Engineer: The target is small ribosomal subunit protein bS6 from Bacillota, with this sequence: MTYESVIIFSPQLDEEALENAINRVQEVIKNGEGEIIKADRWGKRRLAYEIKDFTEGYYLLVEMNAPSSAVQELDRVLRISDDVIRHMIIRLNT

The starting nanobody, numbered sequentially like the target, is: DVQLQESGGGLVQAGGSLRLSCAASGSLLSMALVGWWRQAPGKEREFVARIDGTGDRRLADSVKGRFTISIDSAENTLALQMNRLKPEDTAVYYCFAFLADEYWGQGTQVTVSS

Co-folded model of the target and the binder:
């Protein structure tokens, strides 16, 4: 199945920490036997309103072919990550 | 926070066209993702089309070549142009936006008669 995730990382991450956080997202997908189709870094962007007292964040869009179990694990990891202020995952095909 | 209101649904014969519109109380261009989902009776809500925060568009395979998604930034409206409609396109169509939360409209009915 094809899924897409938008992930907003904390603006307090320095460049190395941001790179590590992005690599971890990719590794979680790969470890769940997913294939990354694309990983688009949108850079730091202003938020329409505050999320967890932040007014900006680093955006990543990831598209993947993955089993639903890999997507569930990604969702779990993102929910508990201190580096992630917001995320969502959508299924692109039926 | 963000309020979404769909319009433009209705009854149309197969092969016809409809244009759905979604008015938003917040800036659509500032969202991480905006789009359209649909739900037919007895089925799960399914993806139709979205525009991401860079302006890139993605459509479901079942509607590619027939549907077009766009934002009118001056009016702050999200549009779905639906051409060559089929009975299988019959559903309630929902406007959707994402940033701090997932924002959904109340839906507009599209019915395609054979």
């Amino acid at each position: 199945m094809t899924y897409e995730s938008v992930i907003i990382f904390s603006p307090q991450l320095d460049e190395e920490a941001l790179e590590n956080a992005i690599n971890r997202v990719q590794e979680v997908i790969k470890n769940g036997e997913g294939e990354i189709i694309k990983a688009d870094r949108w850079g730091k962007r202003r938020l329409a309103y505050e999320i967890k007292d932040f007014t900006e964040g680093y955006y990543l869009l990831v598209e993947m072919n993955a089993p639903s179990s890999a997507v569930q694990e990604l969702d779990r990891v993102l929910r508990i990550s201190d580096d992630v202020i917001r995320h969502m995952i959508i299924r692109l095909n039926t | 926070d963000v309020q979404l209101q769909e319009s433009g649904g209705g009854l149309v014969q197969a092969g016809g066209s409809l244009r759905l519109s979604c008015a938003a109380s917040g800036s659509l261009l500032s969202m991480a993702l905006v789009g359209w989902w649909r739900q037919a009776p007895g089925k799960e809500r399914e993806f139709v089309a979205r525009i991401d925060g860079t302006g890139d568009r993605r459509l479901a395979d079942s509607v590619k070549g027939r549907f077009t998604i766009s934002i009118d930034s001056a009016e702050n409206t999200l549009a779905l142009q639906m051409n060559r409609l089929k009975p299988e396109d019959t559903a309630v169509y929902y406007c959707f936006a994402f940033l701090a939360d997932e924002y959904w409209g109340q839906g507009t009915q599209v019915t395609v008669s054979s």

Analyst: All the structures and binding effects here come from computation, not from measurement.

Engineer: What does R50D/A100V, in the binder's CDR2 and CDR3, do?

Analyst: It is predicted to be very damaging. In the starting design, R50 forms a salt bridge with target E4, while A100 rests against target Y49 and I51 and hydrogen-bonds through its backbone to R86. The mutant has no reliable placement. An aspartate facing E4 could be repelled, but the two replacements can't be judged separately.

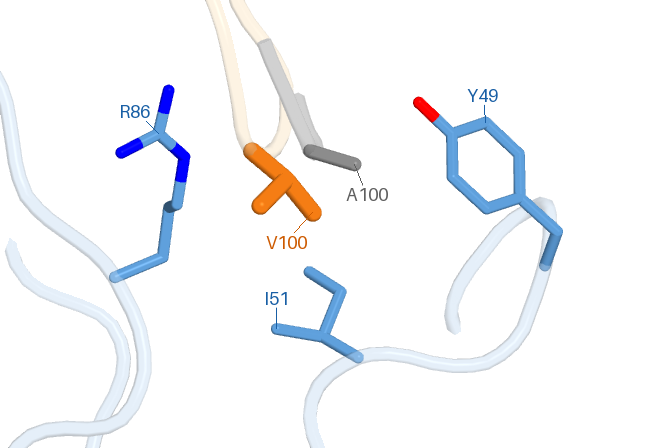
A100V overlaid on the earlier design's pose near Y49, I51 and R86, with the old side chain gray, the new one orange and target residues blue. Here and below, any dashes link polar atoms that lie close in one sampled model; a bond that most other predictions lack is treated as absent in the text.

Engineer: How about R50V/L99S?

Analyst: The calculation disfavors it. V50 gives up the salt bridge and only grazes target I90. In CDR3, L99 lies against target L47, A48 and Y59, where the smaller serine makes little contact. Binder D52 also ends up near target E4, and binder R58 near target K38, pairing like charges. The starting design remains the parent sequence.

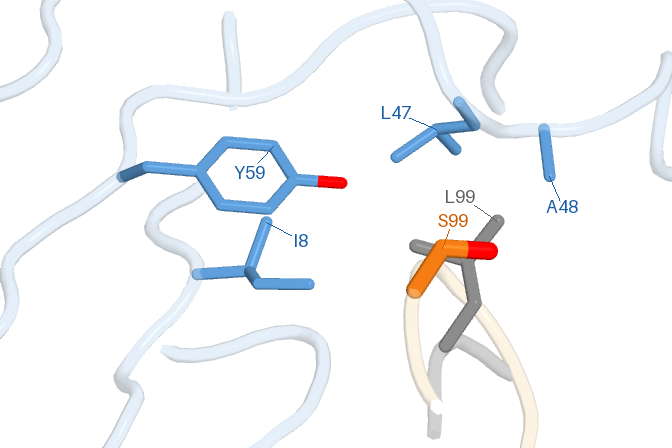
L99S beside target I8, L47, A48 and Y59.

Engineer: And E102V, in CDR3?

Analyst: That is predicted to be very harmful. E102 only brushes target R86 and M88, and valine makes closer contact with M88. Elsewhere, binder D56 loses its salt bridge to target K38, and D52 leaves target L61. Those CDR2 losses may contribute, though the local contacts don't explain so large an effect.

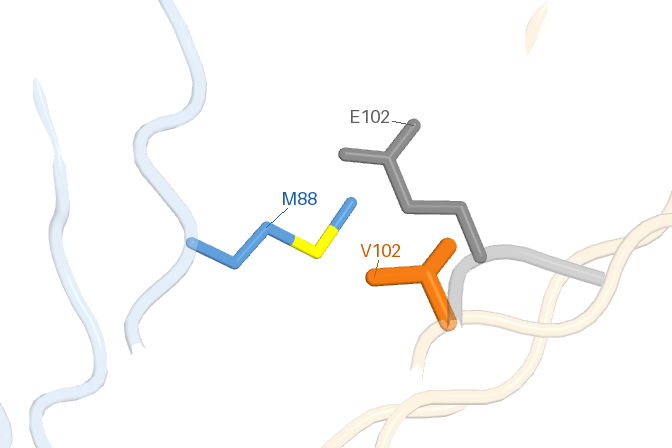
E102V next to target M88.

Engineer: What happens with L33F/L99H?

Analyst: The pair is predicted to be damaging. L33, in CDR1, sits lightly over the target's strands, and phenylalanine presses more fully against V6, M88 and I90. H99 keeps target L47 and A48 and hydrogen-bonds to the A48 backbone, but loses Y59. Binder F98 also leaves target R86. The added contacts bring no net gain, and neither replacement can be singled out.

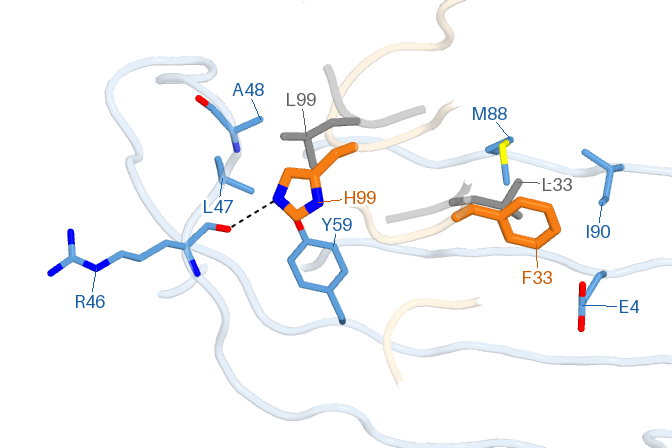
L33F and L99H among target residues including L47, A48, Y59, M88 and I90.

Engineer: What about L99S alone?

Analyst: This one is predicted to be advantageous and becomes the parent sequence. Serine trades leucine's packing for glancing contact with target I8, A48 and Y49, while binder F98 moves from target R86 to I8. Perhaps this spot beside the target's loop suits a small polar side chain. The result also points to R50V as the liability in R50V/L99S.

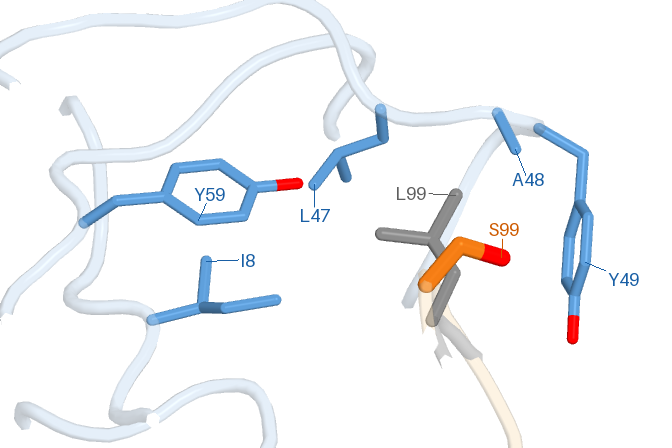
L99S with target I8, L47, A48, Y49 and Y59.

Engineer: How does its neighbor respond to F98S?

Analyst: The calculation strongly disfavors that, and finds no dependable pose. In the parent sequence, the F98 ring covers target V6, I8, H87 and M88, a largely nonpolar patch on the strands. Serine is too small and polar to cover it, so I infer that F98 is a main anchor.

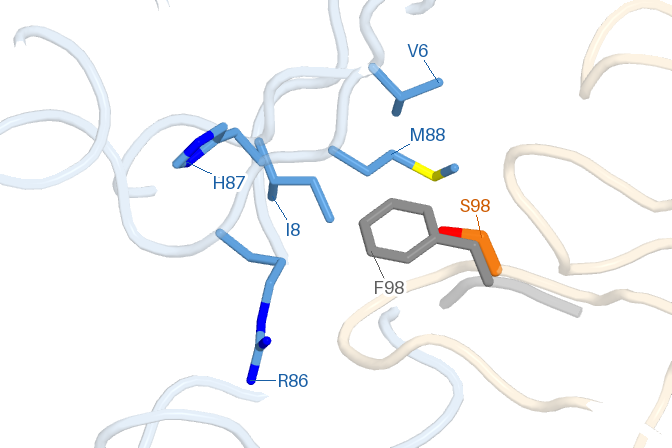
F98S near target V6, I8, R86, H87 and M88.

Engineer: What comes of D52S/G53E, in CDR2?

Analyst: Together they are predicted to be very harmful. Position 52 keeps target W42 but loses L61. G53 hydrogen-bonds through its backbone to target R45, whereas glutamate just lies against that residue. Binder F98 shifts from target I8 back to R86. Glycine may allow a backbone shape that glutamate resists, but this mutant doesn't isolate it.

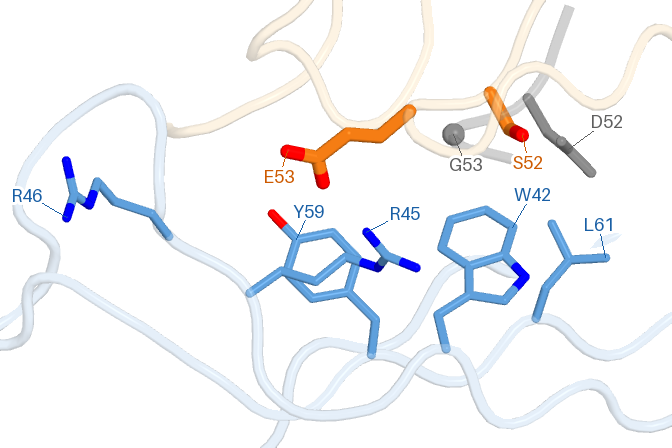
D52S and G53E around target W42, R45, Y59 and L61.

Engineer: And D52E?

Analyst: It is disfavored by the calculation. The longer side chain keeps target W42 and L61 and reaches K38 for a salt bridge, but it also brings its negative charge close to target E4 and D40. Binder F47 loses target I90 too. The repulsion plausibly outweighs the new ion pair.

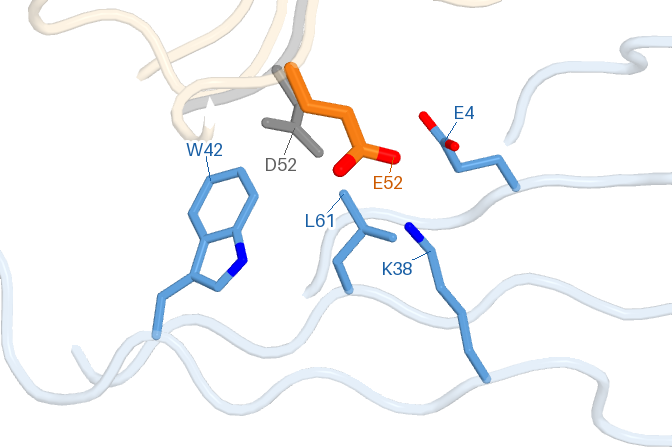
D52E with target E4, K38, W42 and L61.

Engineer: What does L33P do to CDR1?

Analyst: The predicted effect is severely damaging. Proline makes closer contact with target V6 and M88 than leucine does, yet binder A32 loses target Y59 and D52 loses L61. Proline restricts the backbone and lacks an amide hydrogen, so it may distort the support for neighboring contacts.

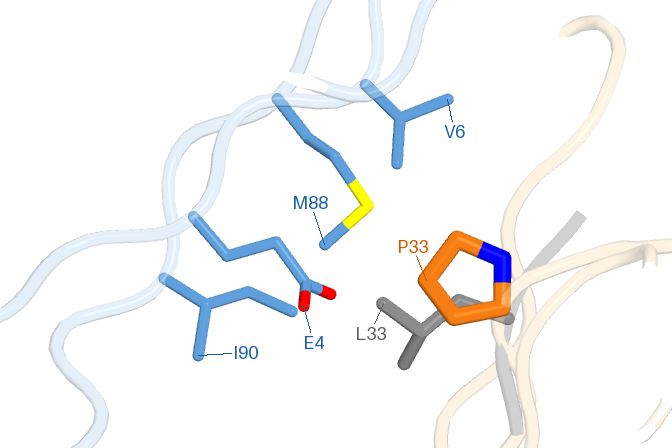
L33P facing target E4, V6, M88 and I90.

Engineer: How does F96W, in CDR3, fare?

Analyst: It is predicted to be tolerated, with no real gain, so the parent sequence stays. F96 touches target M88, and the larger ring reaches I90 as well. Meanwhile, binder F98 loses target I8 and H87, and D52 approaches the like-charged target D40. The gains and losses may cancel.

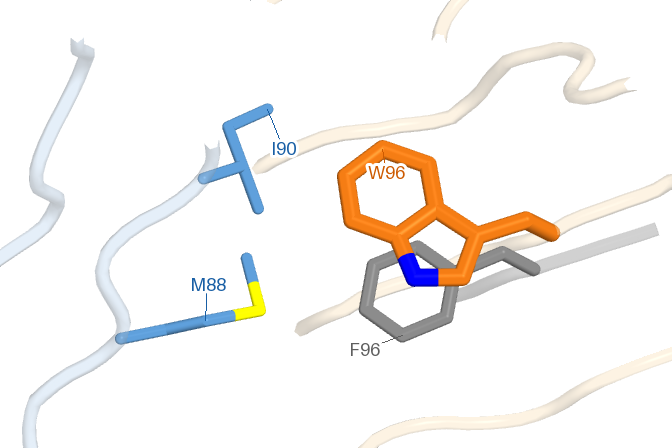
F96W beside target M88 and I90.

Engineer: What about D52T/A100T?

Analyst: The calculation favors it, and both replacements join S99 in the parent sequence. T52 keeps target W42 while losing L61, and removes a negative charge near the target's acidic residues. T100 retains target I51 and the backbone hydrogen bond to R86, and exchanges Y49 for L47. Threonine offers modest packing without charge, which may suit both sites, but I can't divide the credit.

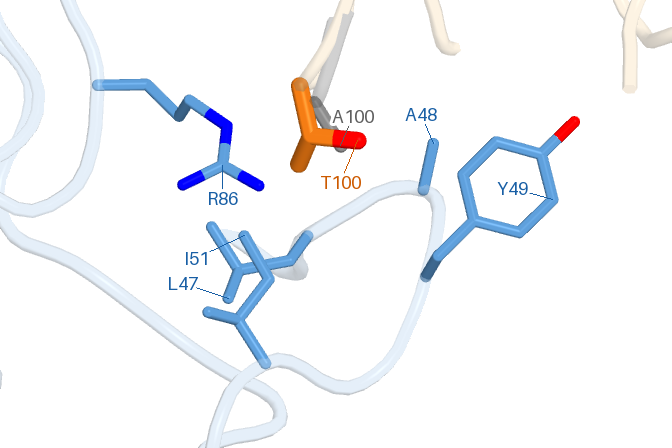
A100T with target L47, A48, Y49, I51 and R86.

Engineer: What happens with L33A?

Analyst: It is predicted to be very harmful. L33 now rests against target M88, which alanine hardly reaches. The binder shifts on the target, with D56 losing its salt bridge to K38 and T100 losing I51. Leucine's bulk seems to help seat the whole nanobody.

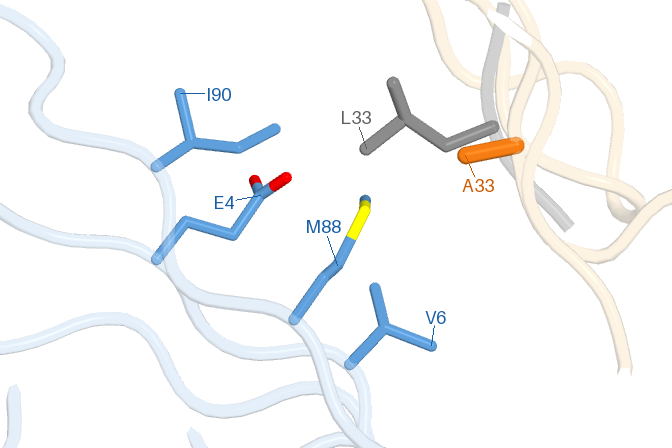
L33A near target E4, V6, M88 and I90.

Engineer: And L33R?

Analyst: That too is strongly disfavored by the calculation. Arginine forms a salt bridge with target E4, hydrogen-bonds to the M88 backbone and lies across V6 and I90. However, binder F96 loses target M88 and F98 loses I8. A long, charged side chain probably crowds this nonpolar center. With the alanine and proline results, it suggests that leucine's size and shape matter here.

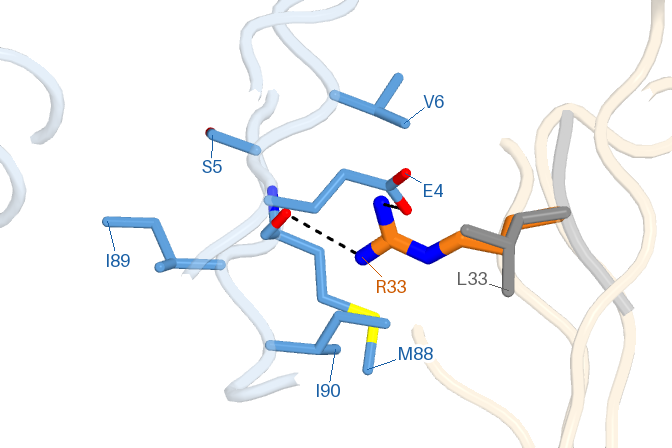
L33R among target residues including E4, V6, M88 and I90.

Engineer: How does G53Y/Y103W come out?

Analyst: The combination is predicted to be harmful. G53 now only skims target W42 and R45, whereas tyrosine lies against W42 and L47. In CDR3, W103 loses tyrosine's faint contact with target Y49. Binder S27 and S30 gain backbone hydrogen bonds to target Y49 and A48, but T100 loses L47 and I51. The target's loop seems to be held differently, though either replacement could be responsible.

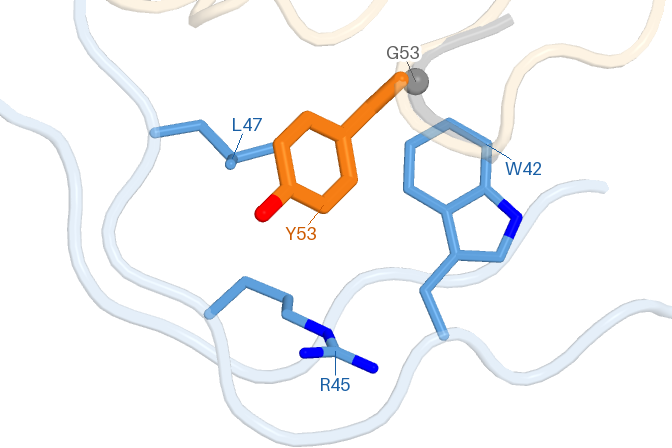
G53Y beside target W42, R45 and L47.

Engineer: What is the effect of D101A, in CDR3?

Analyst: It is predicted to be damaging. D101 forms a salt bridge with target R86, which alanine can only brush. Binder D56 also loses its pairing with target K38, and F98 loses I8. An acid here probably helps by complementing the arginine's charge.

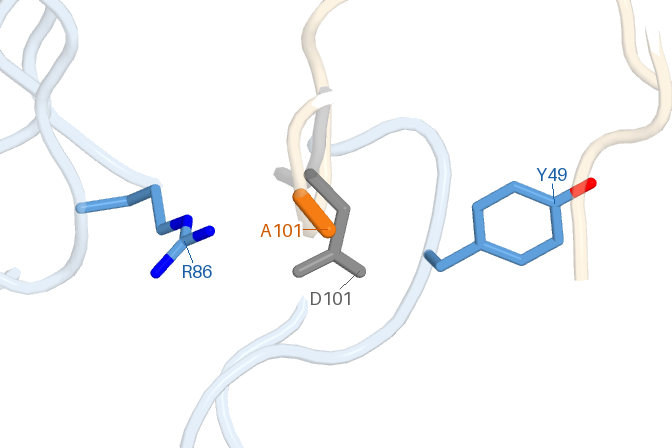
D101A with target Y49 and R86.

Engineer: And S99D?

Analyst: That is predicted to be helpful, so D99 enters the parent sequence alongside T52 and T100. Serine makes only light contact with target I8 and A48. Aspartate fits against A48 and Y59, hydrogen-bonding to the A48 backbone and to Y59. Binder V2, M31 and F47 also gain contact with target Y49, A48 and I90, respectively. A short hydrogen-bond acceptor appears to use this site better than leucine or serine.

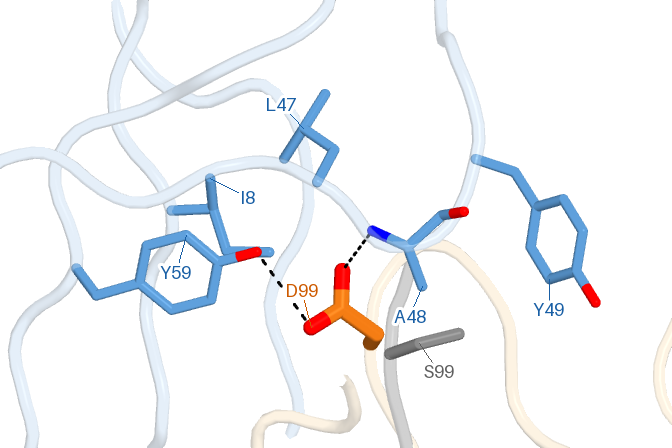
S99D with target I8, L47, A48, Y49 and Y59.

Engineer: What does D99G do?

Analyst: The calculation disfavors it. Glycine loses aspartate's hydrogen bonds and scarcely meets target I8 and A48. Binder M31 lets go of target A48, and D56 of K38. This suggests that smallness alone is not enough, and that aspartate's polar contacts matter.

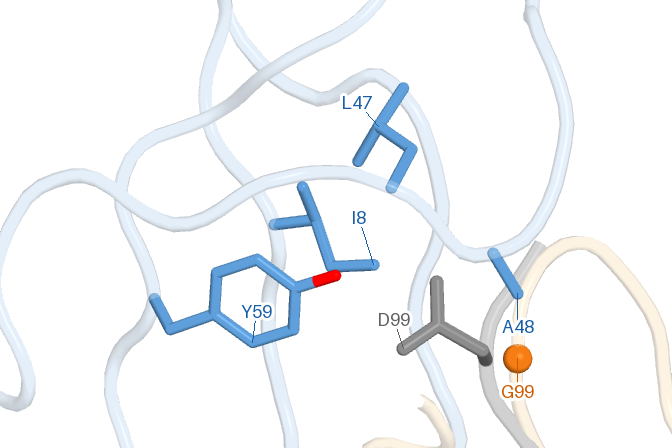
D99G near target I8, L47, A48 and Y59.

Engineer: How about T52R?

Analyst: It is predicted to be harmful. Arginine gives up threonine's contact with target W42, forming salt bridges with E4 and D40 and hydrogen bonds to the K38 and L61 backbones. Elsewhere, binder M31, E46 and F47 lose target A48, T94 and I90, respectively. As with glutamate, a long charged side chain gains ion pairs without improving the prediction, perhaps because accommodating it disturbs the wider fit.

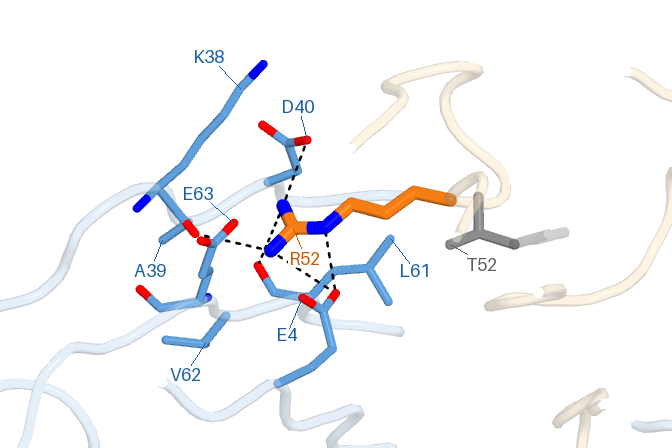
T52R among target residues including E4, K38, D40, L61 and E63.

Engineer: And Y103E?

Analyst: That is predicted to be harmless but no better, so it isn't kept. Tyrosine only grazes target Y49, and glutamate has no lasting target contact. Binder G53 regains its backbone hydrogen bond to target R45, while T100 loses L47. Position 103 seems peripheral.

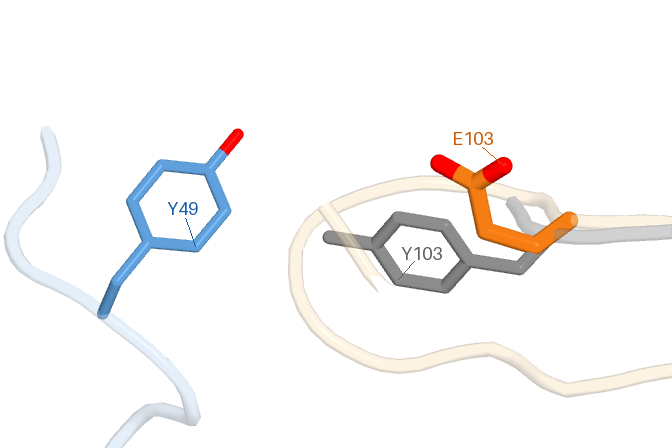
Y103E near target Y49.

Engineer: Which design comes out best overall?

Analyst: The one carrying D52T/L99D/A100T. The calculation strongly favors it over the start and models its interface with confidence. Its sequence is: DVQLQESGGGLVQAGGSLRLSCAASGSLLSMALVGWWRQAPGKEREFVARITGTGDRRLADSVKGRFTISIDSAENTLALQMNRLKPEDTAVYYCFAFDTDEYWGQGTQVTVSS

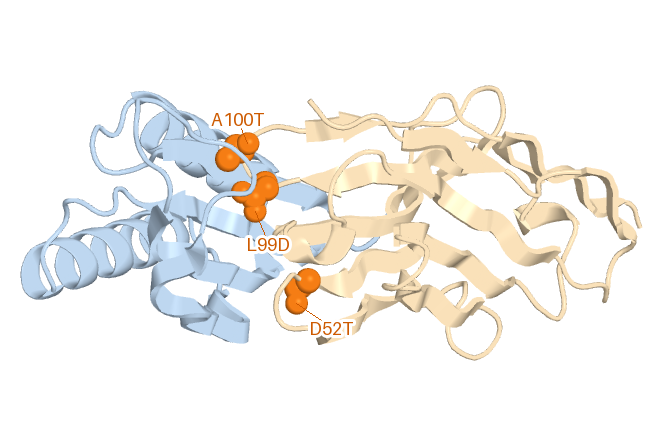
The whole final complex, with the target pale blue, the binder pale orange and the side chains that differ from the start as orange spheres.

Engineer: So what does this target want from a binder?

Analyst: The predictions favor nonpolar cover for its strands. Binder F98 lies over target V6, H87 and M88, supported by leucine at 33 and an aromatic ring at 96, while framework W37 and F47 cover target I90. Near target residues 47 to 51, they favor short polar side chains: aspartate at 99, hydrogen-bonding to A48 and Y59, and threonine at 100. That threonine is favored jointly with the one at 52, which rests against target W42.

Around this center, they favor matched charges, with binder R50 facing target E4 and E63, R58 facing E63, and D56 facing K38. D101 and E102 are worth keeping, although neither is prominent in the final interface, and glycine remains the cautious choice at 53. The predictions argue against shrinking F98, replacing L33 or R50, stripping the side chain from 99, or putting a long charged residue at 52. Extra local contacts often fail to help when established ones are lost elsewhere.